The target is a DUF2835 domain-containing protein from Verrucomicrobiota, possibly just one domain of it. The binder is an antibody Fv.

Target sequence: MPDLILELHLTPDQMLGYYRGAVRTIVARATNGQTVQFPASVLQRHVTADGVHGRFRMEFDASHKFVRLEQLPG

Starting heavy and light chains: VH: QVQLKQSGPGLVAPSQSLSITCTVSGFSLTSSAVSWVRQPPGKGLEWLGVIWSNGITNYNSALKSRLTISKDNSKSQVFLKMNSLQSEDTARYYCASENPSLLAMEYWGQGTSVTVSA VL: DVLMTQSPLSLPVSLGDQASISCRSSQSLLLPNGRTLVEWYLQKPGQSPKLLIYKVSNRASGVPNRFSGSGSGTDFTLKISRVEAEDLGVYYCFQNIKPPFTFGGGTKLEIK

Predicted complex (target, then binder):
Amino acid sequence: MPDLILELHLTPDQMLGYYRGAVRTIVARATNGQTVQFPASVLQRHVTADGVHGRFRMEFDASHKFVRLEQLPG
Amino acid sequence: QVQLKQSGPGLVAPSQSLSITCTVSGFSLTSSAVSWVRQPPGKGLEWLGVIWSNGITNYNSALKSRLTISKDNSKSQVFLKMNSLQSEDTARYYCASENPSLLAMEYWGQGTSVTVSA
Amino acid sequence: DVLMTQSPLSLPVSLGDQASISCRSSQSLLLPNGRTLVEWYLQKPGQSPKLLIYKVSNRASGVPNRFSGSGSGTDFTLKISRVEAEDLGVYYCFQNIKPPFTFGGGTKLEIK
Repeated sequence: MPDLILELHLTPDQMLGYYRGAVRTIVARATNGQTVQFPASVLQRHVTADGVHGRFRMEFDASHKFVRLEQLPG
Repeated sequence: QVQLKQSGPGLVAPSQSLSITCTVSGFSLTSSAVSWVRQPPGKGLEWLGVIWSNGITNYNSALKSRLTISKDNSKSQVFLKMNSLQSEDTARYYCASENPSLLAMEYWGQGTSVTVSA
Repeated sequence: DVLMTQSPLSLPVSLGDQASISCRSSQSLLLPNGRTLVEWYLQKPGQSPKLLIYKVSNRASGVPNRFSGSGSGTDFTLKISRVEAEDLGVYYCFQNIKPPFTFGGGTKLEIK
């Protein structure tokens, strides 16, 4: 599965749903038009006071399992 | 205007099940979470669980094996079911809805008094 | 589970006194995004609880400005600058961030 590029814009309040147990997965649309669903915990180390914002590369292995999420510059 | 009205039996035999209905008006259950809270006579408040707008639930750790919260969005009803009642489950049971702007339980039902007696 | 410990359990006052109620959590309630959800409720005899303070320090609608909340991390405080008769009852803190959500044990504000 090729890497996917995501443009994420999650507010601090949207991230509260994950912490409070209301949200377990994120559904996002990659720049190539694919819809991806991933555990909200994947975003944890990217959280700031303003939530989660930016462009991200999502990497998968050959079994379509998540490998890593990396924030991209600009 | 938001209102929560509760119904259910007031007297329950030991080892039986409790069922309480919370009927909401003034908001949609698809927009706000509803929690259940109980208070034994002369004691403090104990949070029991929540049903989120999307239907996911979280429960009090000590009670989760006996406790089920569910809802019917079309009827604006939230349900509390508790199995295997004991005398320590005697309490006033409240439903409360979260104001999504405050992220806090702003609106409360009148409470349902439940007595578990032999 | 997060334990919320209130003190004192009983707080006798004269009308017009300042009152201060403490609530301490067993874990930090500060999230990586900077949010903390600690609330204060007042329950008068025979009534349902009433929300006073949300998000640590914000007054709910209709709550007089003599009520103020503060705190961070594990330590939270409710203050009443001048106690009035309608303020008497039992106060509960509540953490609403880490399931299972938990109340403090309560503080009864009563006349000396």

The site combines helical target residues between P12 and R20 with loop residues G21, A22, R24 and V47 to A49. Binder residues are marked heavy or light, and numbering is sequential along each chain. All structures and changes in binding here are computed, not measured. The starting antibody is the first working design.

## Candidate 1

Heavy W52L/I56Y alters CDR-H2, where the tryptophan lies against target R20, G21 and A22, and the isoleucine against A22. The predicted effect on binding is a large reduction. No reliable pose emerges; leucine may be too small to replace the ring, though either edit could be responsible.

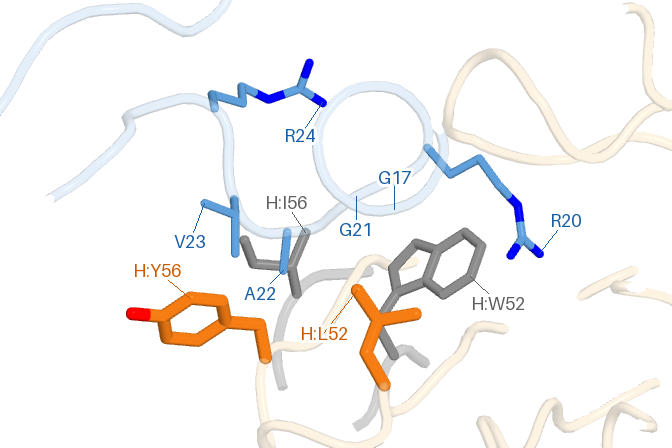
Heavy W52L/I56Y near target R20, G21 and A22, with old side chains gray, new ones orange and target residues blue. Here and below, any dashes link polar atoms that lie close in one sampled model; the text follows the consensus of the predictions, so the two can differ.

## Candidate 2

Heavy L103E joins light N33Y/L37E. Heavy L103 grazes target D13, L16 and R20, light N33 hydrogen-bonds to the target P12 backbone, and light L37 rests on target R20. The predicted verdict is no gain, no loss.

The tyrosine reaches target P12, Y19, V47 and A49, while light E37 shifts to target L16 and light N96 loses a hydrogen bond to target R20. Gains and losses may cancel.

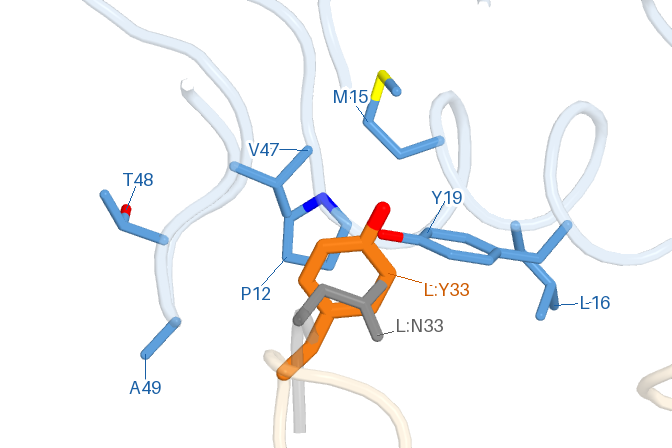
Light N33Y among target P12, Y19, V47 and A49.

## Candidate 3

Heavy E98Y replaces a salt bridge to target R20, and light L31Q/P32V changes residues resting on target Y19. Together they sharply decrease predicted affinity. The complex cannot be modelled with confidence, plausibly because the arginine loses its charge partner.

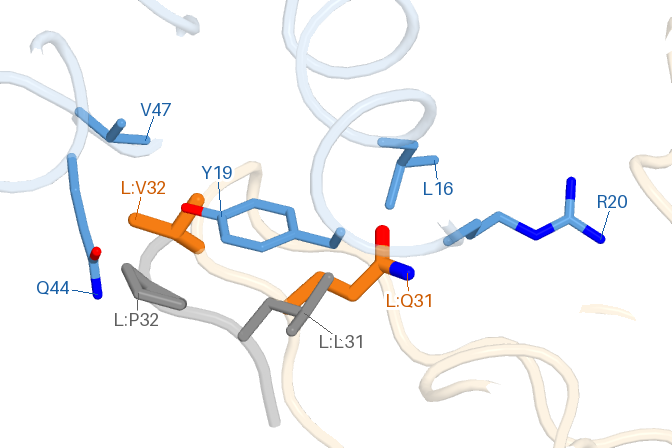
Light L31Q/P32V, overlaid on the earlier pose, near target Y19 and V47.

## Candidate 4

In heavy S101T with light K98H/P99V, only the proline starts with a steady contact, against target R20. With these in place, the binder roughly matches the working design in predicted binding.

The valine meets target G21, and light I97 gains a backbone hydrogen bond to target R20 as light N96 loses its side-chain bond there, perhaps an even trade.

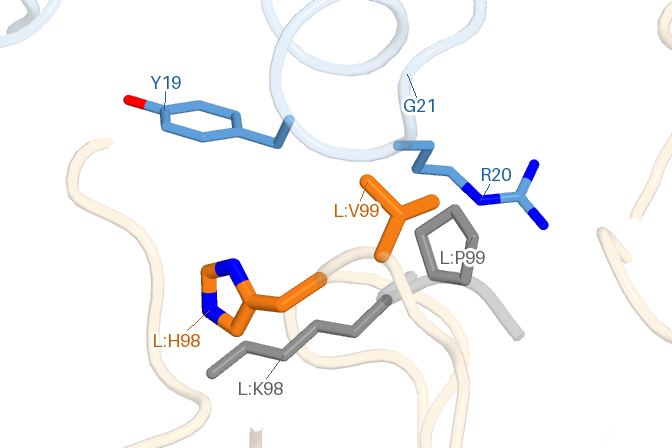
Light K98H/P99V beside target Y19, R20 and G21.

## Candidate 5

Heavy N58G and light L37Y replace residues touching target G21 and R20, respectively. The computed effect is essentially null. Glycine makes no steady contact, tyrosine leans on target L16, and hydrogen bonds from light N33 and N96 disappear, suggesting that these are dispensable or compensated.

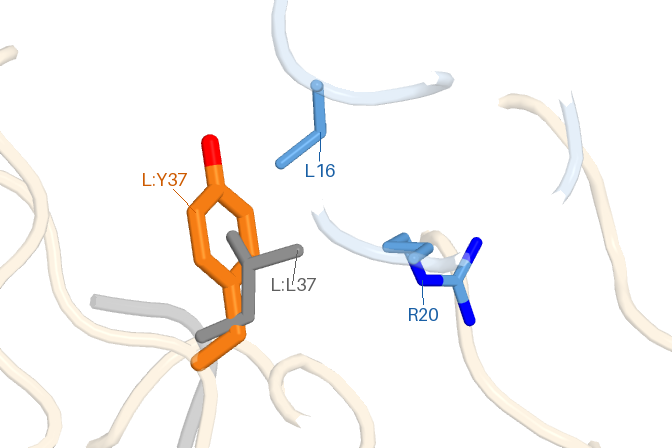
Light L37Y beside target L16 and R20.

## Candidate 6

Heavy T57F/N58Q comes with light F101T. The original residues, in order, brush target R24, contact G21 and press against R20. The variant shows far poorer predicted binding and no dependable pose. Losing the ring beside the arginine is one possible cause.

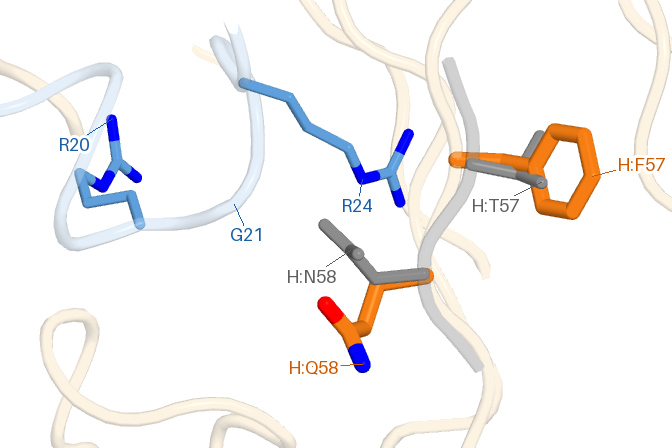
Heavy T57F/N58Q, overlaid on the earlier pose, near target G21 and R24.

## Candidate 7

Heavy E98L and light P99I/F101T all alter partners of target R20: the salt-bridging glutamate and the rings packed alongside. The expected effect on binding is a steep reduction. No trustworthy pose remains, probably because the arginine loses both countercharge and packing.

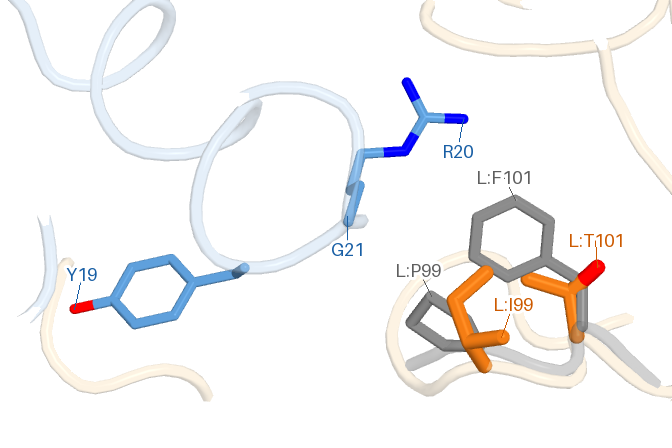
Light P99I/F101T, overlaid on the earlier pose, near target Y19, R20 and G21.

## Candidate 8

Heavy T57A accompanies light L31T/N96F. Heavy T57 skims target R24, light L31 touches target Y19, and light N96 hydrogen-bonds to target R20 through backbone and side chain. The prediction is neither gain nor loss.

Light T31 still meets target Y19. The phenylalanine keeps the backbone bond and lies against the arginine, so packing may substitute for the side-chain bond.

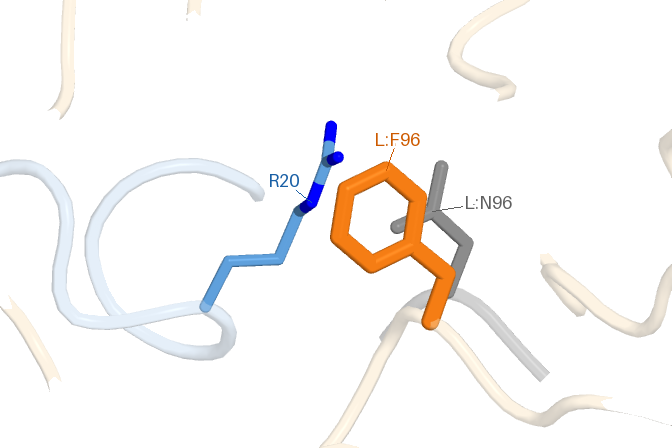
Light N96F beside target R20.

## Candidate 9

Heavy E98W and light R35F replace salt bridges to target R20 and D13, respectively; light R35 also contacts target L16. The change decreases predicted affinity. Without a reliable pose the cause is uncertain, but losing heavy E98 is again a suspect.

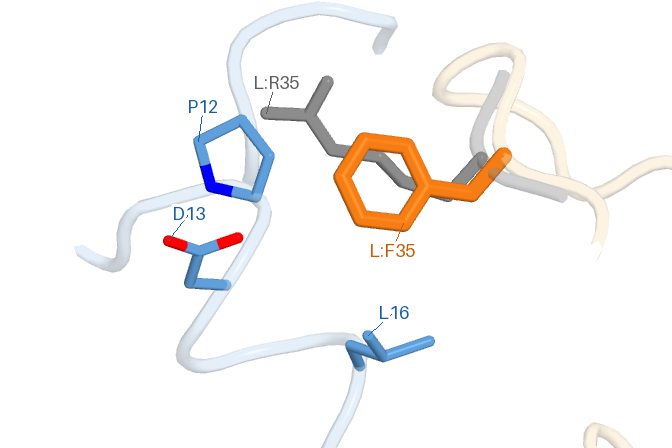
Light R35F near target P12, D13 and L16.

## Candidate 10

Heavy N54M replaces a hydrogen-bond partner of the target A22 backbone, and light F101L the ring against target R20. The binder is predicted to underperform the working design badly, and its placement is uncertain. Methionine cannot donate that bond and leucine lacks a flat face; either could matter.

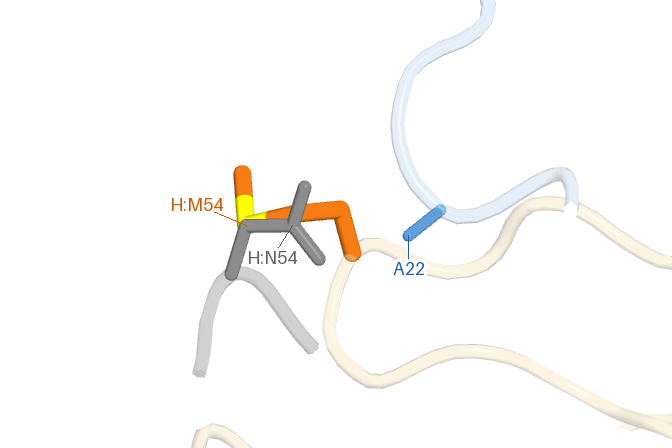
Heavy N54M beside target A22.

## Candidate 11

Light N33F/R35Y edits CDR-L1, where the asparagine bonds to the target P12 backbone and the arginine pairs with target D13 and touches L16. The predicted effect is favorable, and this becomes the working design.

The phenylalanine nestles among target P12, M15, L16, Y19, V47 and A49, while the tyrosine hydrogen-bonds to D13 and still covers L16. Burying this hydrophobic patch probably helps. Light Y33 reached it in candidate 2 without net benefit, perhaps owing to its hydroxyl or the accompanying edits.

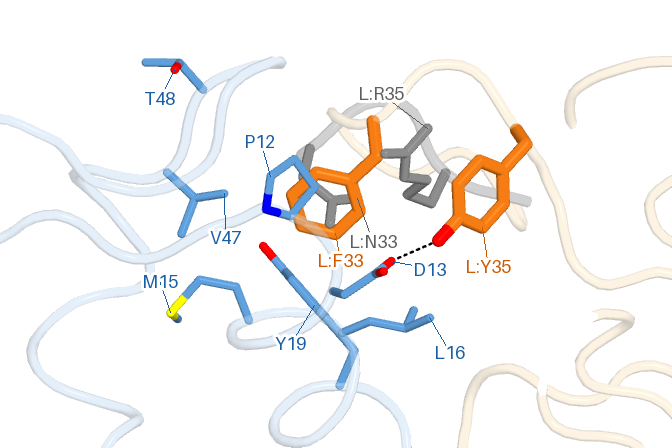
Light N33F/R35Y among target P12, D13, M15, L16, Y19 and V47.

## Candidate 12

Light I97T/K98V/P99V rewrites part of CDR-L3. The isoleucine grazes target Y19 and R20, the lysine grazes Y19, and the proline rests on R20. The variant shows better predicted binding and is carried forward.

Light V98 contacts target Y19, while light V99 forms a backbone hydrogen bond with it and packs against target R20 and G21. Unlike proline, valine has a backbone NH to donate. Yet candidate 4 included light P99V without this bond or a gain, so context probably matters.

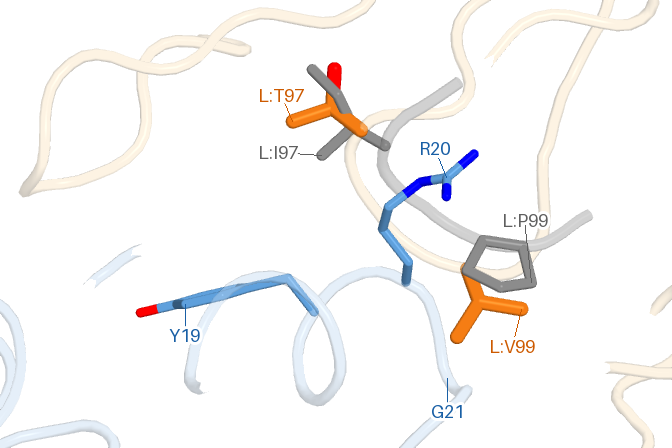
Light I97T/P99V beside target Y19, R20 and G21.

## Candidate 13

Heavy L103D joins light P32V/N96K. The leucine brushes target L16 and R20, the proline now rests on target V47, and the asparagine's backbone bonds to target R20. The change greatly decreases predicted affinity, leaving no convincing pose. Lysine may repel the arginine, and losing proline may loosen CDR-L1.

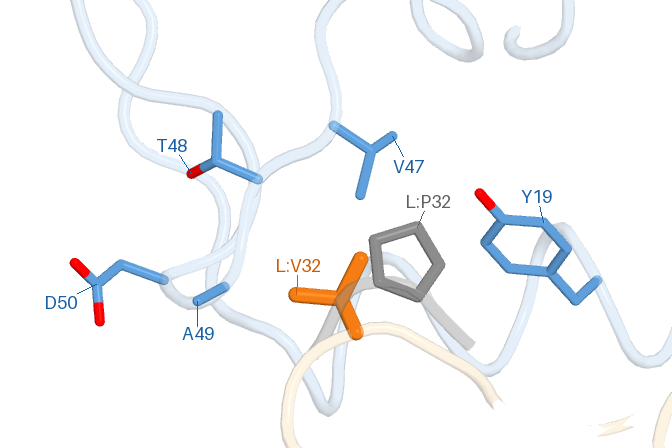
Light P32V, overlaid on the earlier pose, near target Y19, V47 and A49.

## Candidate 14

Heavy L103I comes with light V98Y/F101W. The old residues respectively skim target L16 and R20, contact Y19, and lie against R20. With these edits, the binder is expected to underperform the working design.

Isoleucine and tryptophan both meet target R20, but the tyrosine hardly reaches target Y19, and light V99 loses its backbone bond and its contact with the arginine. Larger rings may displace CDR-L3.

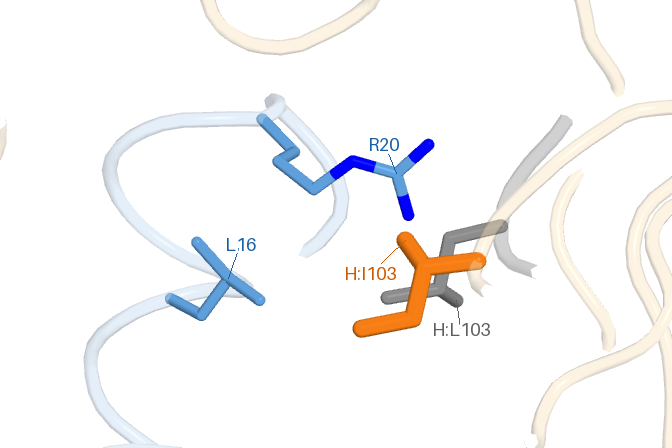
Heavy L103I beside target L16 and R20.

## Candidate 15

Heavy I56T/E98R changes a residue now against target R24 and reverses the charge facing target R20. The modelled effect is strongly unfavorable. The antibody adopts a different pose, with the threonine at target H53, G54 and Q71. Repulsion between arginines plausibly disfavors the original site.

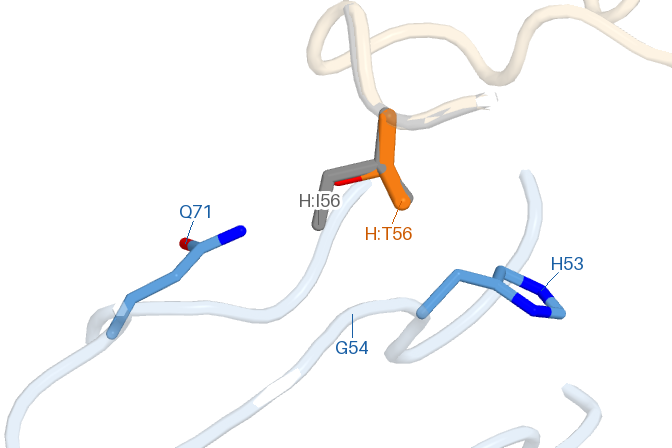
Heavy I56T near target H53, G54 and Q71, with the old binder overlaid on the new pose.

## Candidate 16

Light P32S/F33D replaces the proline on target V47 and the ring in the hydrophobic patch. The variant shows much poorer predicted binding. No pose is well supported, likely in part because burying aspartate among nonpolar side chains is costly.

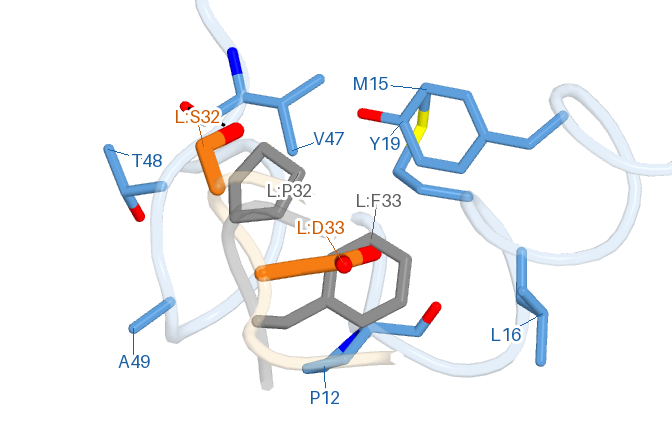
Light P32S/F33D among target P12, M15, L16, Y19 and V47.

## Candidate 17

Heavy T57S accompanies light L37Q/N96D. The threonine and asparagine bond through their backbones to target R24 and R20, respectively, and the leucine contacts target L16 and R20. The predicted effect is an improvement, making this the working design.

Both backbone bonds persist, while the glutamine makes only glancing contact. The aspartate adds a salt bridge to target R20, which also gains a hydrogen bond to the heavy L103 backbone. The added charge pairing is the likeliest explanation, though it is not tested alone.

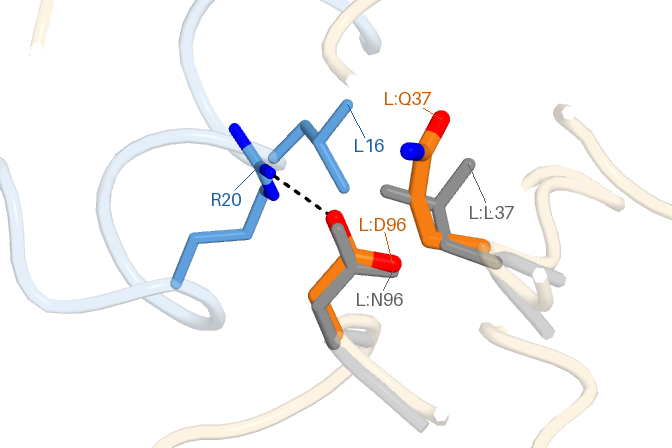
Light L37Q/N96D beside target L16 and R20.

## Candidate 18

Light Q37E/V98Y/V99L alters faint contacts at the first two positions, with target L16 and R20 and with target Y19. Light V99 holds its backbone bond and touches target R20 and G21. This variant is dropped, with far worse predicted binding. No reliable pose shows why, but crowding in CDR-L3 is plausible.

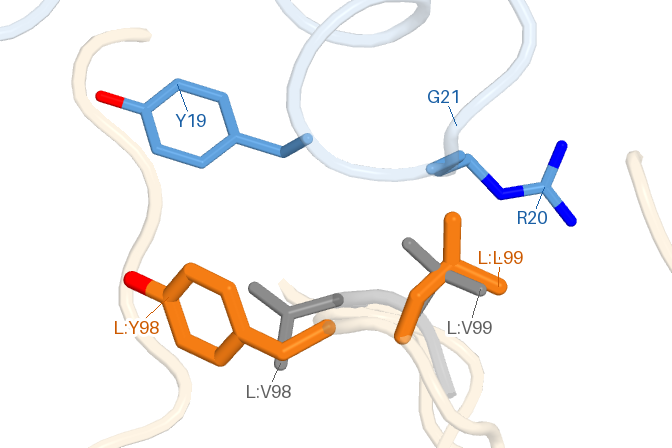
Light V98Y/V99L, overlaid on the earlier pose, near target Y19, R20 and G21.

## The final design

Candidate 17 is the best overall, with far better predicted binding than the start. It carries heavy T57S and light N33F/R35Y/L37Q/N96D/I97T/K98V/P99V.

Final sequences: VH: QVQLKQSGPGLVAPSQSLSITCTVSGFSLTSSAVSWVRQPPGKGLEWLGVIWSNGISNYNSALKSRLTISKDNSKSQVFLKMNSLQSEDTARYYCASENPSLLAMEYWGQGTSVTVSA VL: DVLMTQSPLSLPVSLGDQASISCRSSQSLLLPFGYTQVEWYLQKPGQSPKLLIYKVSNRASGVPNRFSGSGSGTDFTLKISRVEAEDLGVYYCFQDTVVPFTFGGGTKLEIK

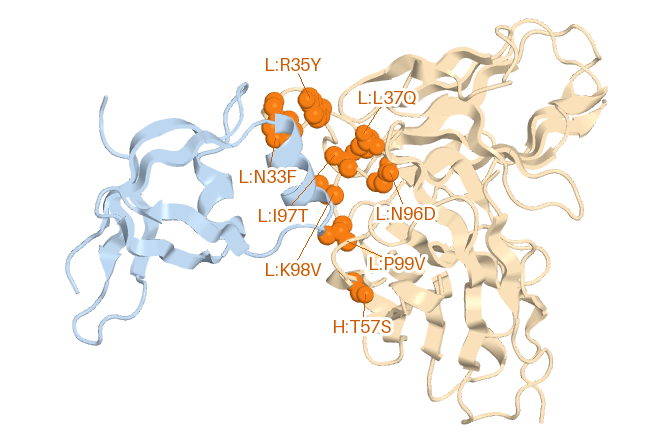
The final complex, with the target pale blue, the binder pale orange and side chains that differ from the start as orange spheres.

Because edits come in groups, preferences at single positions are inferences. The predictions favor surrounding target R20 with acids at heavy 98 and light 96 and with the rings of heavy W52 and light F101. They also favor phenylalanine at light 33 in the hydrophobic patch, flanked by light P32 and by light Y35, which hydrogen-bonds to target D13. A compact valine at light 99 offers a backbone bond to target Y19, while heavy N54, S57 and N58 hydrogen-bond along the target loop from G21 to R24.

The predictions argue against replacing heavy E98, light P32 or light F101, since every candidate doing so fares worse. They also disfavor positive charge beside target R20, an acid in the hydrophobic patch, tyrosine at light 98, and side chains larger than valine at light 99.